# Design review of a minibinder against micrococcal nuclease

The binder covers one face of a helix on micrococcal nuclease from Mycoplasma testudineum, together with the neighboring loops. This surface mixes hydrophobic side chains with lysines and uncharged polar groups. The starting design is a 67-residue minibinder with three helices. All structures here are modelled, and every effect on binding is predicted from those models, not measured.

Target sequence: MKIISVFSLSIIFTLVSCQNNTKQTYHTTITSVYDGDTFYDDFNTYRLFGVDTPELKTDSILNSGLQGKYALEATNLSKKVLINQKISITKISVDPYKRIVAKVITQNDDLAKILLSKGLAIVKYFNLEKGSLYHYDDEPYFNELLKVQSQAIKTKSGFWKLGIEKMALIFPKHQNIFK

Starting binder sequence: QDPAFFYDMNPESQRGFKAFMKALKAYRRFKARMESGEIPPDEERLRRLEQEADAQFLAWQEALFRE

Folding the sequences together gives this model.
Amino acid sequence: MKIISVFSLSIIFTLVSCQNNTKQTYHTTITSVYDGDTFYDDFNTYRLFGVDTPELKTDSILNSGLQGKYALEATNLSKKVLINQKISITKISVDPYKRIVAKVITQNDDLAKILLSKGLAIVKYFNLEKGSLYHYDDEPYFNELLKVQSQAIKTKSGFWKLGIEKMALIFPKHQNIFK
Amino acid sequence: QDPAFFYDMNPESQRGFKAFMKALKAYRRFKARMESGEIPPDEERLRRLEQEADAQFLAWQEALFRE
Repeated sequence: MKIISVFSLSIIFTLVSCQNNTKQTYHTTITSVYDGDTFYDDFNTYRLFGVDTPELKTDSILNSGLQGKYALEATNLSKKVLINQKISITKISVDPYKRIVAKVITQNDDLAKILLSKGLAIVKYFNLEKGSLYHYDDEPYFNELLKVQSQAIKTKSGFWKLGIEKMALIFPKHQNIFK
Repeated sequence: QDPAFFYDMNPESQRGFKAFMKALKAYRRFKARMESGEIPPDEERLRRLEQEADAQFLAWQEALFRE
């Protein structure tokens, strides 16, 4: 119980009790999408749990080249499945930037799995915050994400068609993974 | 013990997956012990464990790509 908000205006659905979701699951409508893994409703900024998408902007400037291409593809896919849809948020934590780190279920499927399956995201195993990524109670979900990523690599979907050696261009901040 | 999708991988990818998960668990266990105060801070060892997990993740991805 490391996340307690004294002034949170969370909508608690007393009729919705998810045994796996700790009572932090609610529905909302996303009003804008910053990039593939960052988006907003009227009240909060959200960061998608368990994955990274390519960065759309650096210092408020659109990234170009292969990074920008796949960042835009990821952004557009997230817009397509989030905007004008009832979606489910499961809050995992709040990061230092005051974003709600969340699992997101769309009417199509889990958003992280949608992005991974298209080769537009990578699994974020390297998040080092205490208890945030790799809890035992999160291990089945982590394995689901690894499964989807493994299939996208094998089928060379999205940016995987470029080959592993090009991933440092797509994710320059993760050079230790893609050296 | 292993997740179901493990058995859909070829032997090279299976070895890569197990090596990655082992390295990640070692890193995570050591980090948790440092944060709880069970052991004193050792940033160099934490960095080496992280580097090993990164290396095994890459090796597993390369094996998957070669399938």

Mutations are always in the binder, and the residues that a binder position contacts are always the target's.

1. The first variant combines D8H, E35D, E62W and F65D. In the starting design, D8 has a backbone hydrogen bond with target K154, E35 touches K130, and E62 touches I164. Binder F65 lies against I153, K156, G163 and I164, with a backbone hydrogen bond to K156. The variant ranks far lower. It has no reliable modelled placement, though trading a well-packed ring for a charge, with nothing to compensate, may contribute.

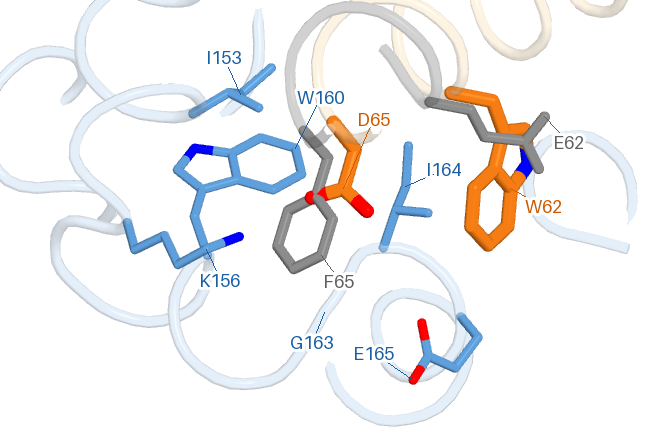
F65D and E62W near target I153, K156, W160 and I164, with old side chains gray, new ones orange and target residues blue. Dashes in these pictures mark polar contacts in a single prediction; the text follows the consensus of the predictions, so the two can differ.

2. M21Y and E35L change binder residues that rest against target F142 and K130, respectively. The predicted effect is strongly negative. Y21 hydrogen-bonds to target E139, L35 has no lasting partner, and the binder shifts, separating its F20 from L146 and its L64 from K154. The new polar contact probably cannot repay the lost packing.

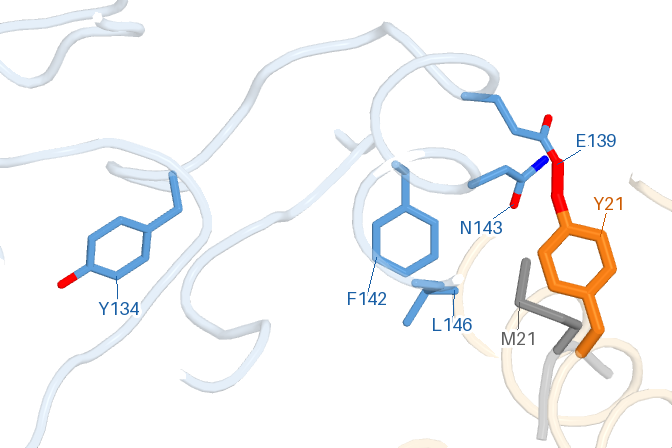
M21Y beside target E139, F142 and L146.

3. P3V, F5W, E50Q and L64Y come together. Binder P3 touches N143, F5 spans N143, L146 and K147, and L64 covers S150, I153 and K154, while E50 has no regular partner. The set is expected to reduce affinity sharply. No dependable complex emerges; the larger rings may fit poorly against the target helix.

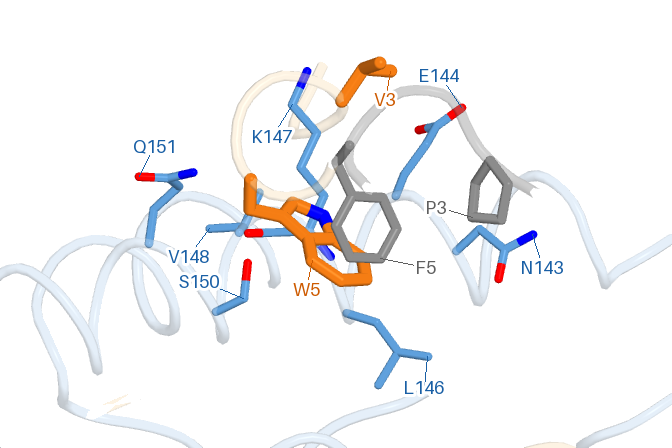
F5W and P3V, overlaid on the earlier pose, near target N143, L146 and K147.

4. E35R reverses the binder's charge beside target K130, and F65N replaces the ring lying on I153, K156, G163 and I164. This variant is expected to be a much weaker binder. Its placement is uncertain, so repulsion from K130 and uncompensated loss of packing are only possible explanations.

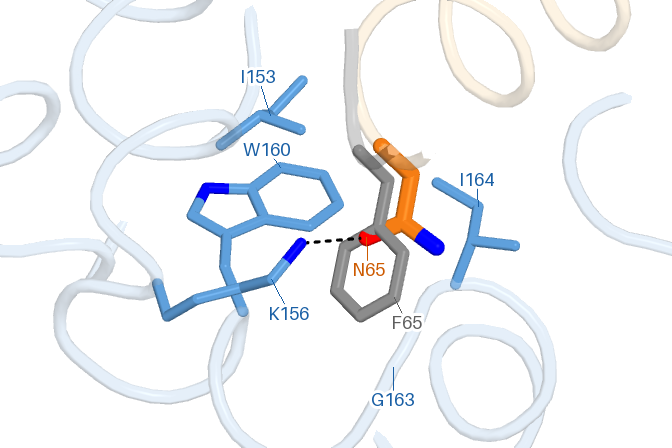
F65N with target I153, K156, G163 and I164.

5. The next mutations are D8E, E35W, F57L and L64K. Binder D8 bonds with K154, E35 meets K130, F57 lies on Y125 and I177, and L64 covers S150, I153 and K154. The combination is predicted to be very harmful. The binder docks differently: L57 takes over the former partners of L64, K64 reaches target I177 and the N176 backbone, and E8 and W35 are unengaged. Altering two hydrophobic contacts may undermine the original arrangement.

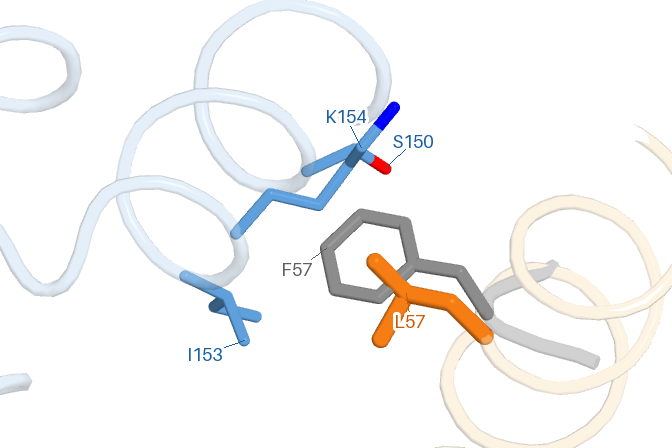
F57L near target S150, I153 and K154, with the old binder overlaid on the new pose.

6. K31L replaces a binder lysine that touches target L128 and hydrogen-bonds to its backbone, while W60N replaces a tryptophan resting on L146 and S150. The pair ranks far below the starting design. The new contacts cannot be read reliably, but leucine has no side-chain donor and asparagine offers little hydrophobic surface, so either loss could matter.

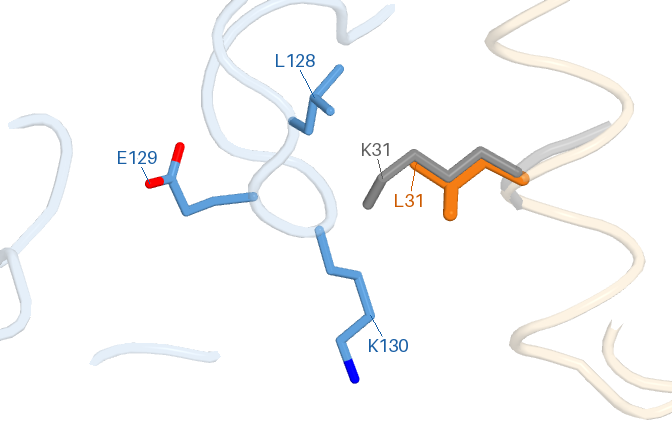
K31L, overlaid on the earlier pose, beside target L128, E129 and K130.

7. This variant carries Y27R, R28E, E50L and E67R. Binder Y27 touches L128, R28 bonds to the Y134 backbone, E50 is unengaged, and E67 forms a salt bridge with K154. The predicted effect is large and negative. No clear pose is found. Plausible costs are the lost aromatic packing and a positive charge placed beside target K154.

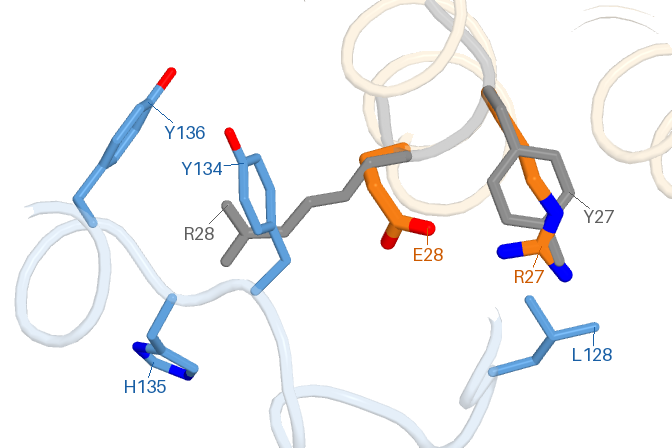
R28E and Y27R, overlaid on the earlier pose, near target L128 and Y134.

8. L64E puts an acid where the binder covers target S150, I153 and K154, and E67D shortens the salt-bridge partner of K154. Together they are expected to reduce affinity greatly. The modelled placement is unreliable. Position 64 may need a compact hydrophobic side chain here, which would also fit the tyrosine and lysine variants.

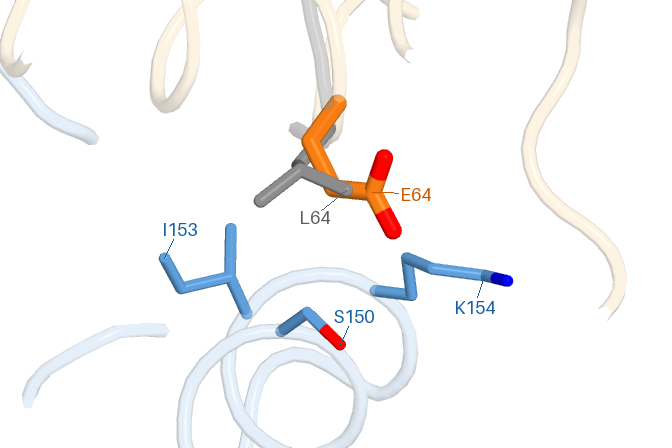
L64E, overlaid on the earlier pose, against target S150, I153 and K154.

9. E35D, E50Y, Q61Y and E62R alter the binder's unengaged E50 and three contacts: E35 with K130, Q61 with I153, and E62 with I164. The variant ranks much lower. Y50 gains target F126 and L128, and Y61 adds W160 and I164, while D35 detaches and R62 only grazes the surface. Binder F5 loses N143 and F65 loses I164. These mixed changes do not explain so large a drop.

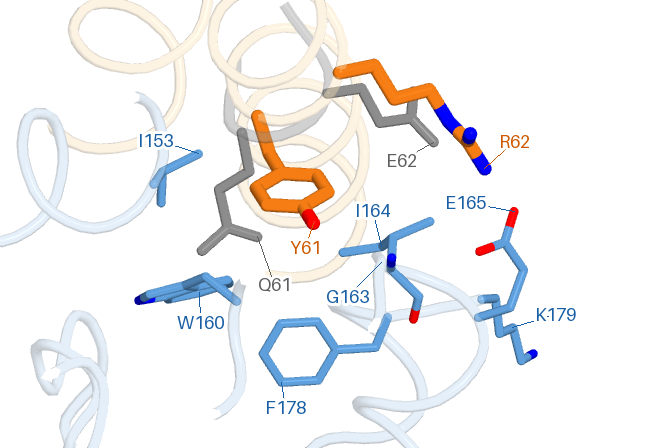
Q61Y and E62R among target I153, W160, I164 and K179.

10. E35Y and L64Y introduce tyrosines where the binder meets target K130 and the patch of S150, I153 and K154. The result is expected to be a far weaker binder. It yields no trustworthy pose. As in variant 3, a bulky ring may suit that patch less well than leucine.

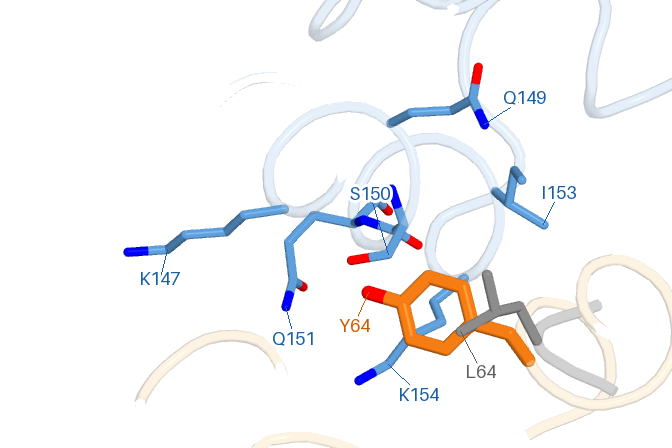
L64Y, overlaid on the earlier pose, near target S150, I153 and K154.

11. K31Q, E44A, D54N and Q56R are made on the starting design, still the best design so far. Binder K31 bonds to the L128 backbone, D54 bonds to Y125 and touches I177, and neither E44 nor Q56 has a stable partner. The set is expected to enhance affinity, and all four mutations are carried forward. Q31 now hydrogen-bonds to target N127. N54 keeps the old contacts and adds a bond to the N176 backbone, plausibly because an amide can donate a hydrogen bond where aspartate cannot. A44 and R56 stay off the interface, though indirect contributions are possible.

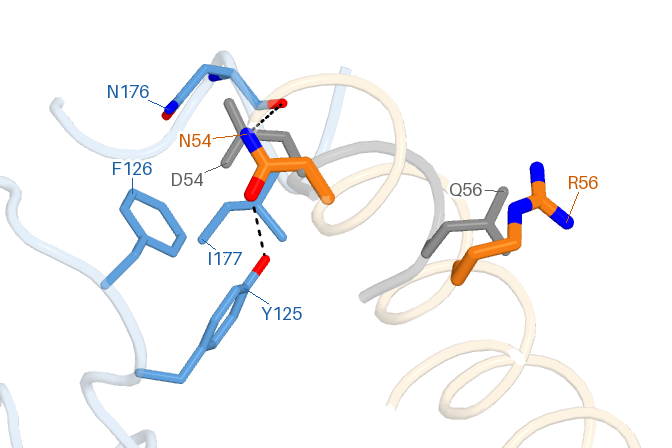
D54N and Q56R with target Y125, F126, N176 and I177.

12. R28Q and F65E are added to that design, in which binder R28 bonds to the Y125 backbone and F65 lies on I153, K156, G163 and I164. The variant ranks higher and becomes the best design so far. The binder shifts, with Q28 bonding to the backbones of target F126 and L128 and making a backbone hydrogen bond with N127. Binder R29 and A32 gain E129, while E65 only brushes K154 and K156. The closer fit to the loop may offset the missing ring, a compensation that variants 1 and 4 presumably lack, but neither mutation is tested alone.

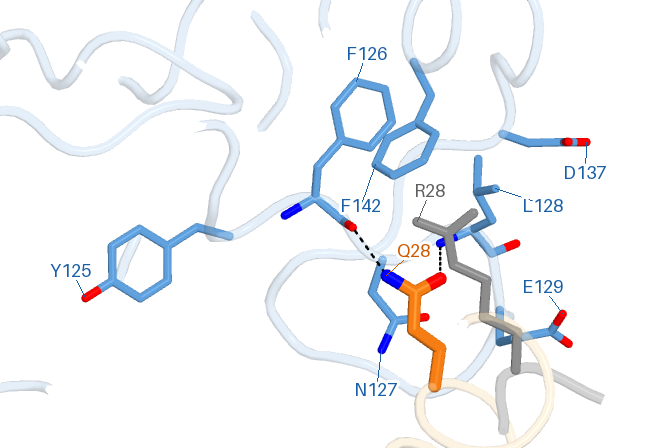
R28Q beside target Y125, F126, N127, L128 and E129.

13. P3E, F5Y, E50T and F57L follow. In the best design so far, P3 touches target N143, F5 touches N143 and K147, E50 grazes N176, and F57 sits among I153, I164 and F178. The mutations are predicted to be very harmful. No convincing placement results. Leucine may underfill the hydrophobic site at position 57, and the changes near the binder's N-terminus may add to the cost.

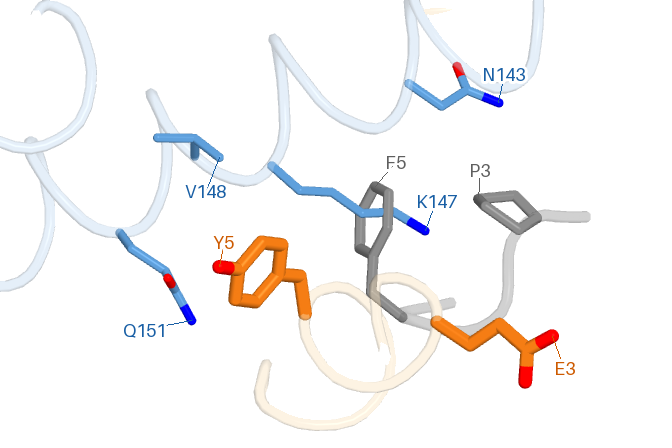
F5Y and P3E near target N143, K147, V148 and Q151.

14. M21I changes the binder methionine on target F142, and E35N changes a glutamate that now hydrogen-bonds to S132 and the L133 backbone. The predicted effect is strongly negative. I21 scarcely reaches F142 and L146, N35 bonds to the G131 backbone instead, and binder A32 loses G131 and S132. Both replacements seem too short to preserve the original contacts.

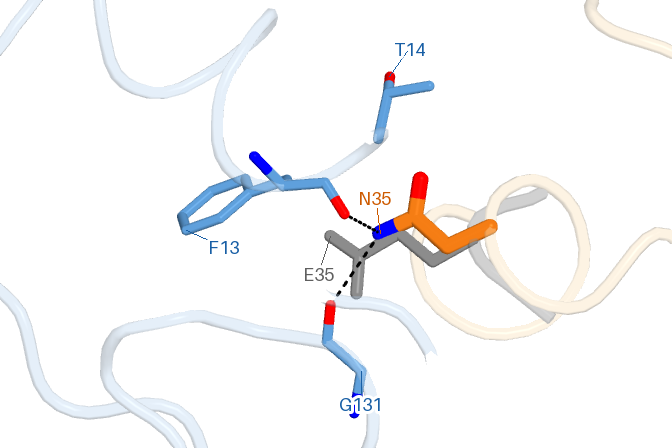
E35N with target F13, T14 and G131, the old binder overlaid on the new pose.

15. This variant combines F5M, F17Y, E35I and Q61R. Binder F5 touches N143 and K147, F17 grazes N143 and L146, E35 bonds to S132 and L133, and Q61 bonds to S150 while touching I153. It ranks lower than the best design so far. Y17 gains a hydrogen bond to target N143, and R61 reaches W160 and the L162 backbone, but M5 disengages and I35 merely rests on G131. The lost contacts apparently outweigh the new ones.

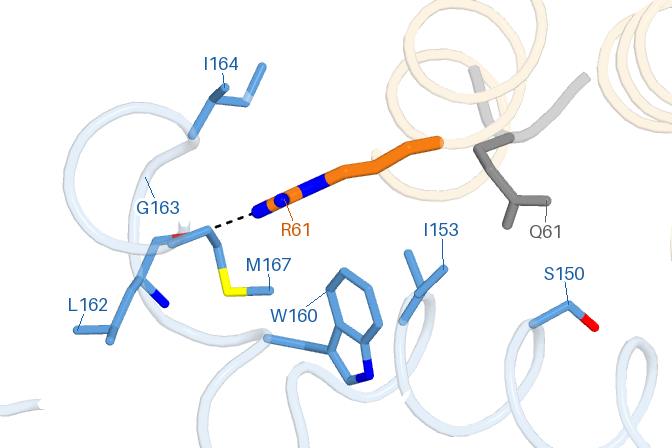
Q61R among target S150, I153, W160 and L162.

16. A32R, E35K, E50K and F57Y are tried together. Binder A32 nestles against E129, G131 and S132, E35 bonds to S132 and L133, E50 brushes N176, and F57 contacts I153, I164 and F178. The variant is expected to be a much weaker binder. It adopts another pose in which none of the four new residues holds a contact. Long, positively charged side chains at 32 and 35 may prevent close approach to the loop.

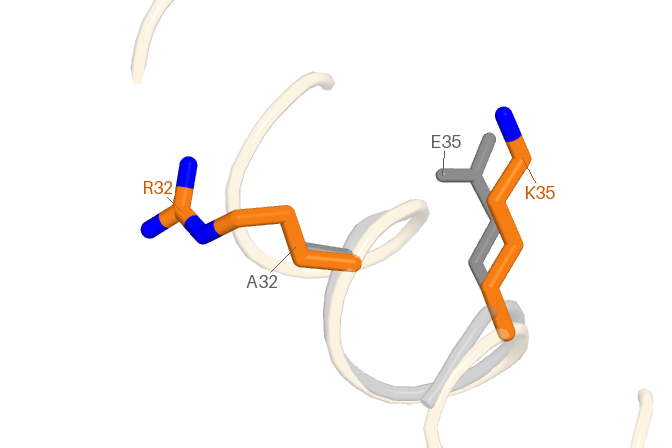
A32R and E35K, with the old binder overlaid on the new pose and no target residue near enough to draw.

17. R29K alters the binder's salt bridge to target E129, and A32I enlarges the alanine against E129, G131 and S132. The pair ranks far lower. Both positions keep their packing partners, but the salt bridge disappears, as do hydrogen bonds from binder Q28 and Q31 to N127 and from E35 to S132. Isoleucine's bulk, lysine's shorter reach, or both may disturb this network.

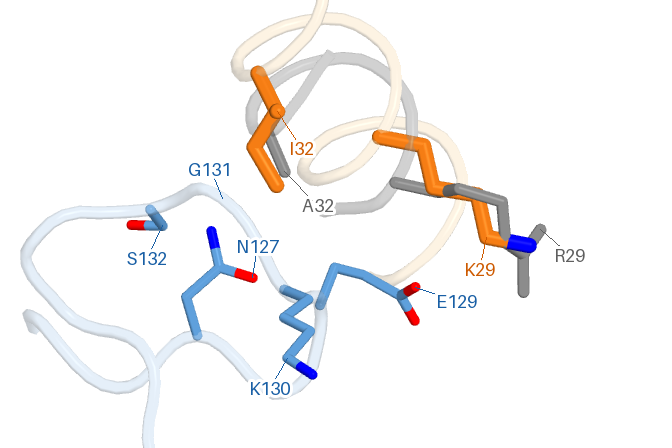
A32I and R29K beside target N127, E129, G131 and S132.

18. Here the mutations are M21I, E35D, R47A and N54D. Binder M21 touches F142, E35 bonds to S132 and L133, and R47 bonds to N176. Binder N54 bonds to the N176 and K179 backbones and lies against F178. The set is expected to reduce affinity substantially. In a shifted pose, I21 and D35 make only glancing contacts, A47 makes none, and D54 rests on target I177 without those hydrogen bonds. Shorter side chains and missing donors are the likely causes.

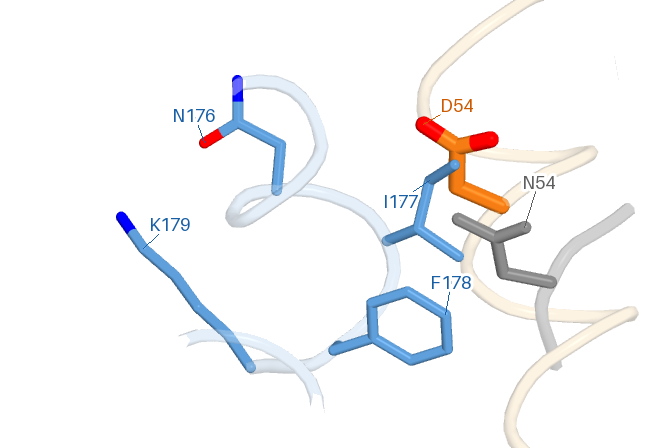
N54D with target N176, I177, F178 and K179.

The best design overall is variant 12, which ranks far above the start and carries R28Q, K31Q, E44A, D54N, Q56R and F65E.

Final binder sequence: QDPAFFYDMNPESQRGFKAFMKALKAYQRFQARMESGEIPPDEARLRRLEQEANARFLAWQEALERE

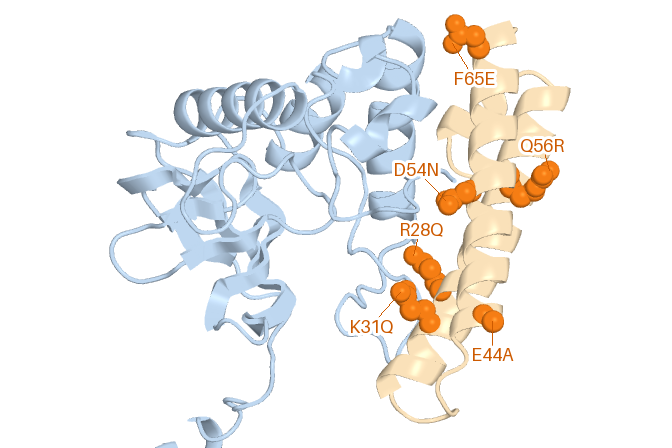
The whole final complex, with the target pale blue, the binder pale orange and side chains that differ from the start as orange spheres.

Every variant changes several residues, so preferences at single positions remain inferences. Along the target loop from F126 to L133, the predictions favor a close polar fit: glutamines at binder positions 28 and 31, arginine at 29 to pair with E129, a small alanine at 32, and glutamate at 35 to reach S132 and the L133 backbone. Near target N176 to K179, they favor hydrogen-bond donors, with arginine at 47 and asparagine at 54.

Between these loops, the predictions favor keeping the binder's hydrophobic packing: F5 on N143 and K147, F20 on L146, M21 and L24 on F142, and F57 among I153, I164 and F178. Binder K25 adds a salt bridge to E139, and Q61 a hydrogen bond to S150. The predictions argue against added bulk at 32, shorter residues at 21 or 35, aspartate at 54, and replacing F5, F57 or, in the starting pose, L64. Above all, they favor amides that meet the target's exposed loop backbone over extra aromatic bulk.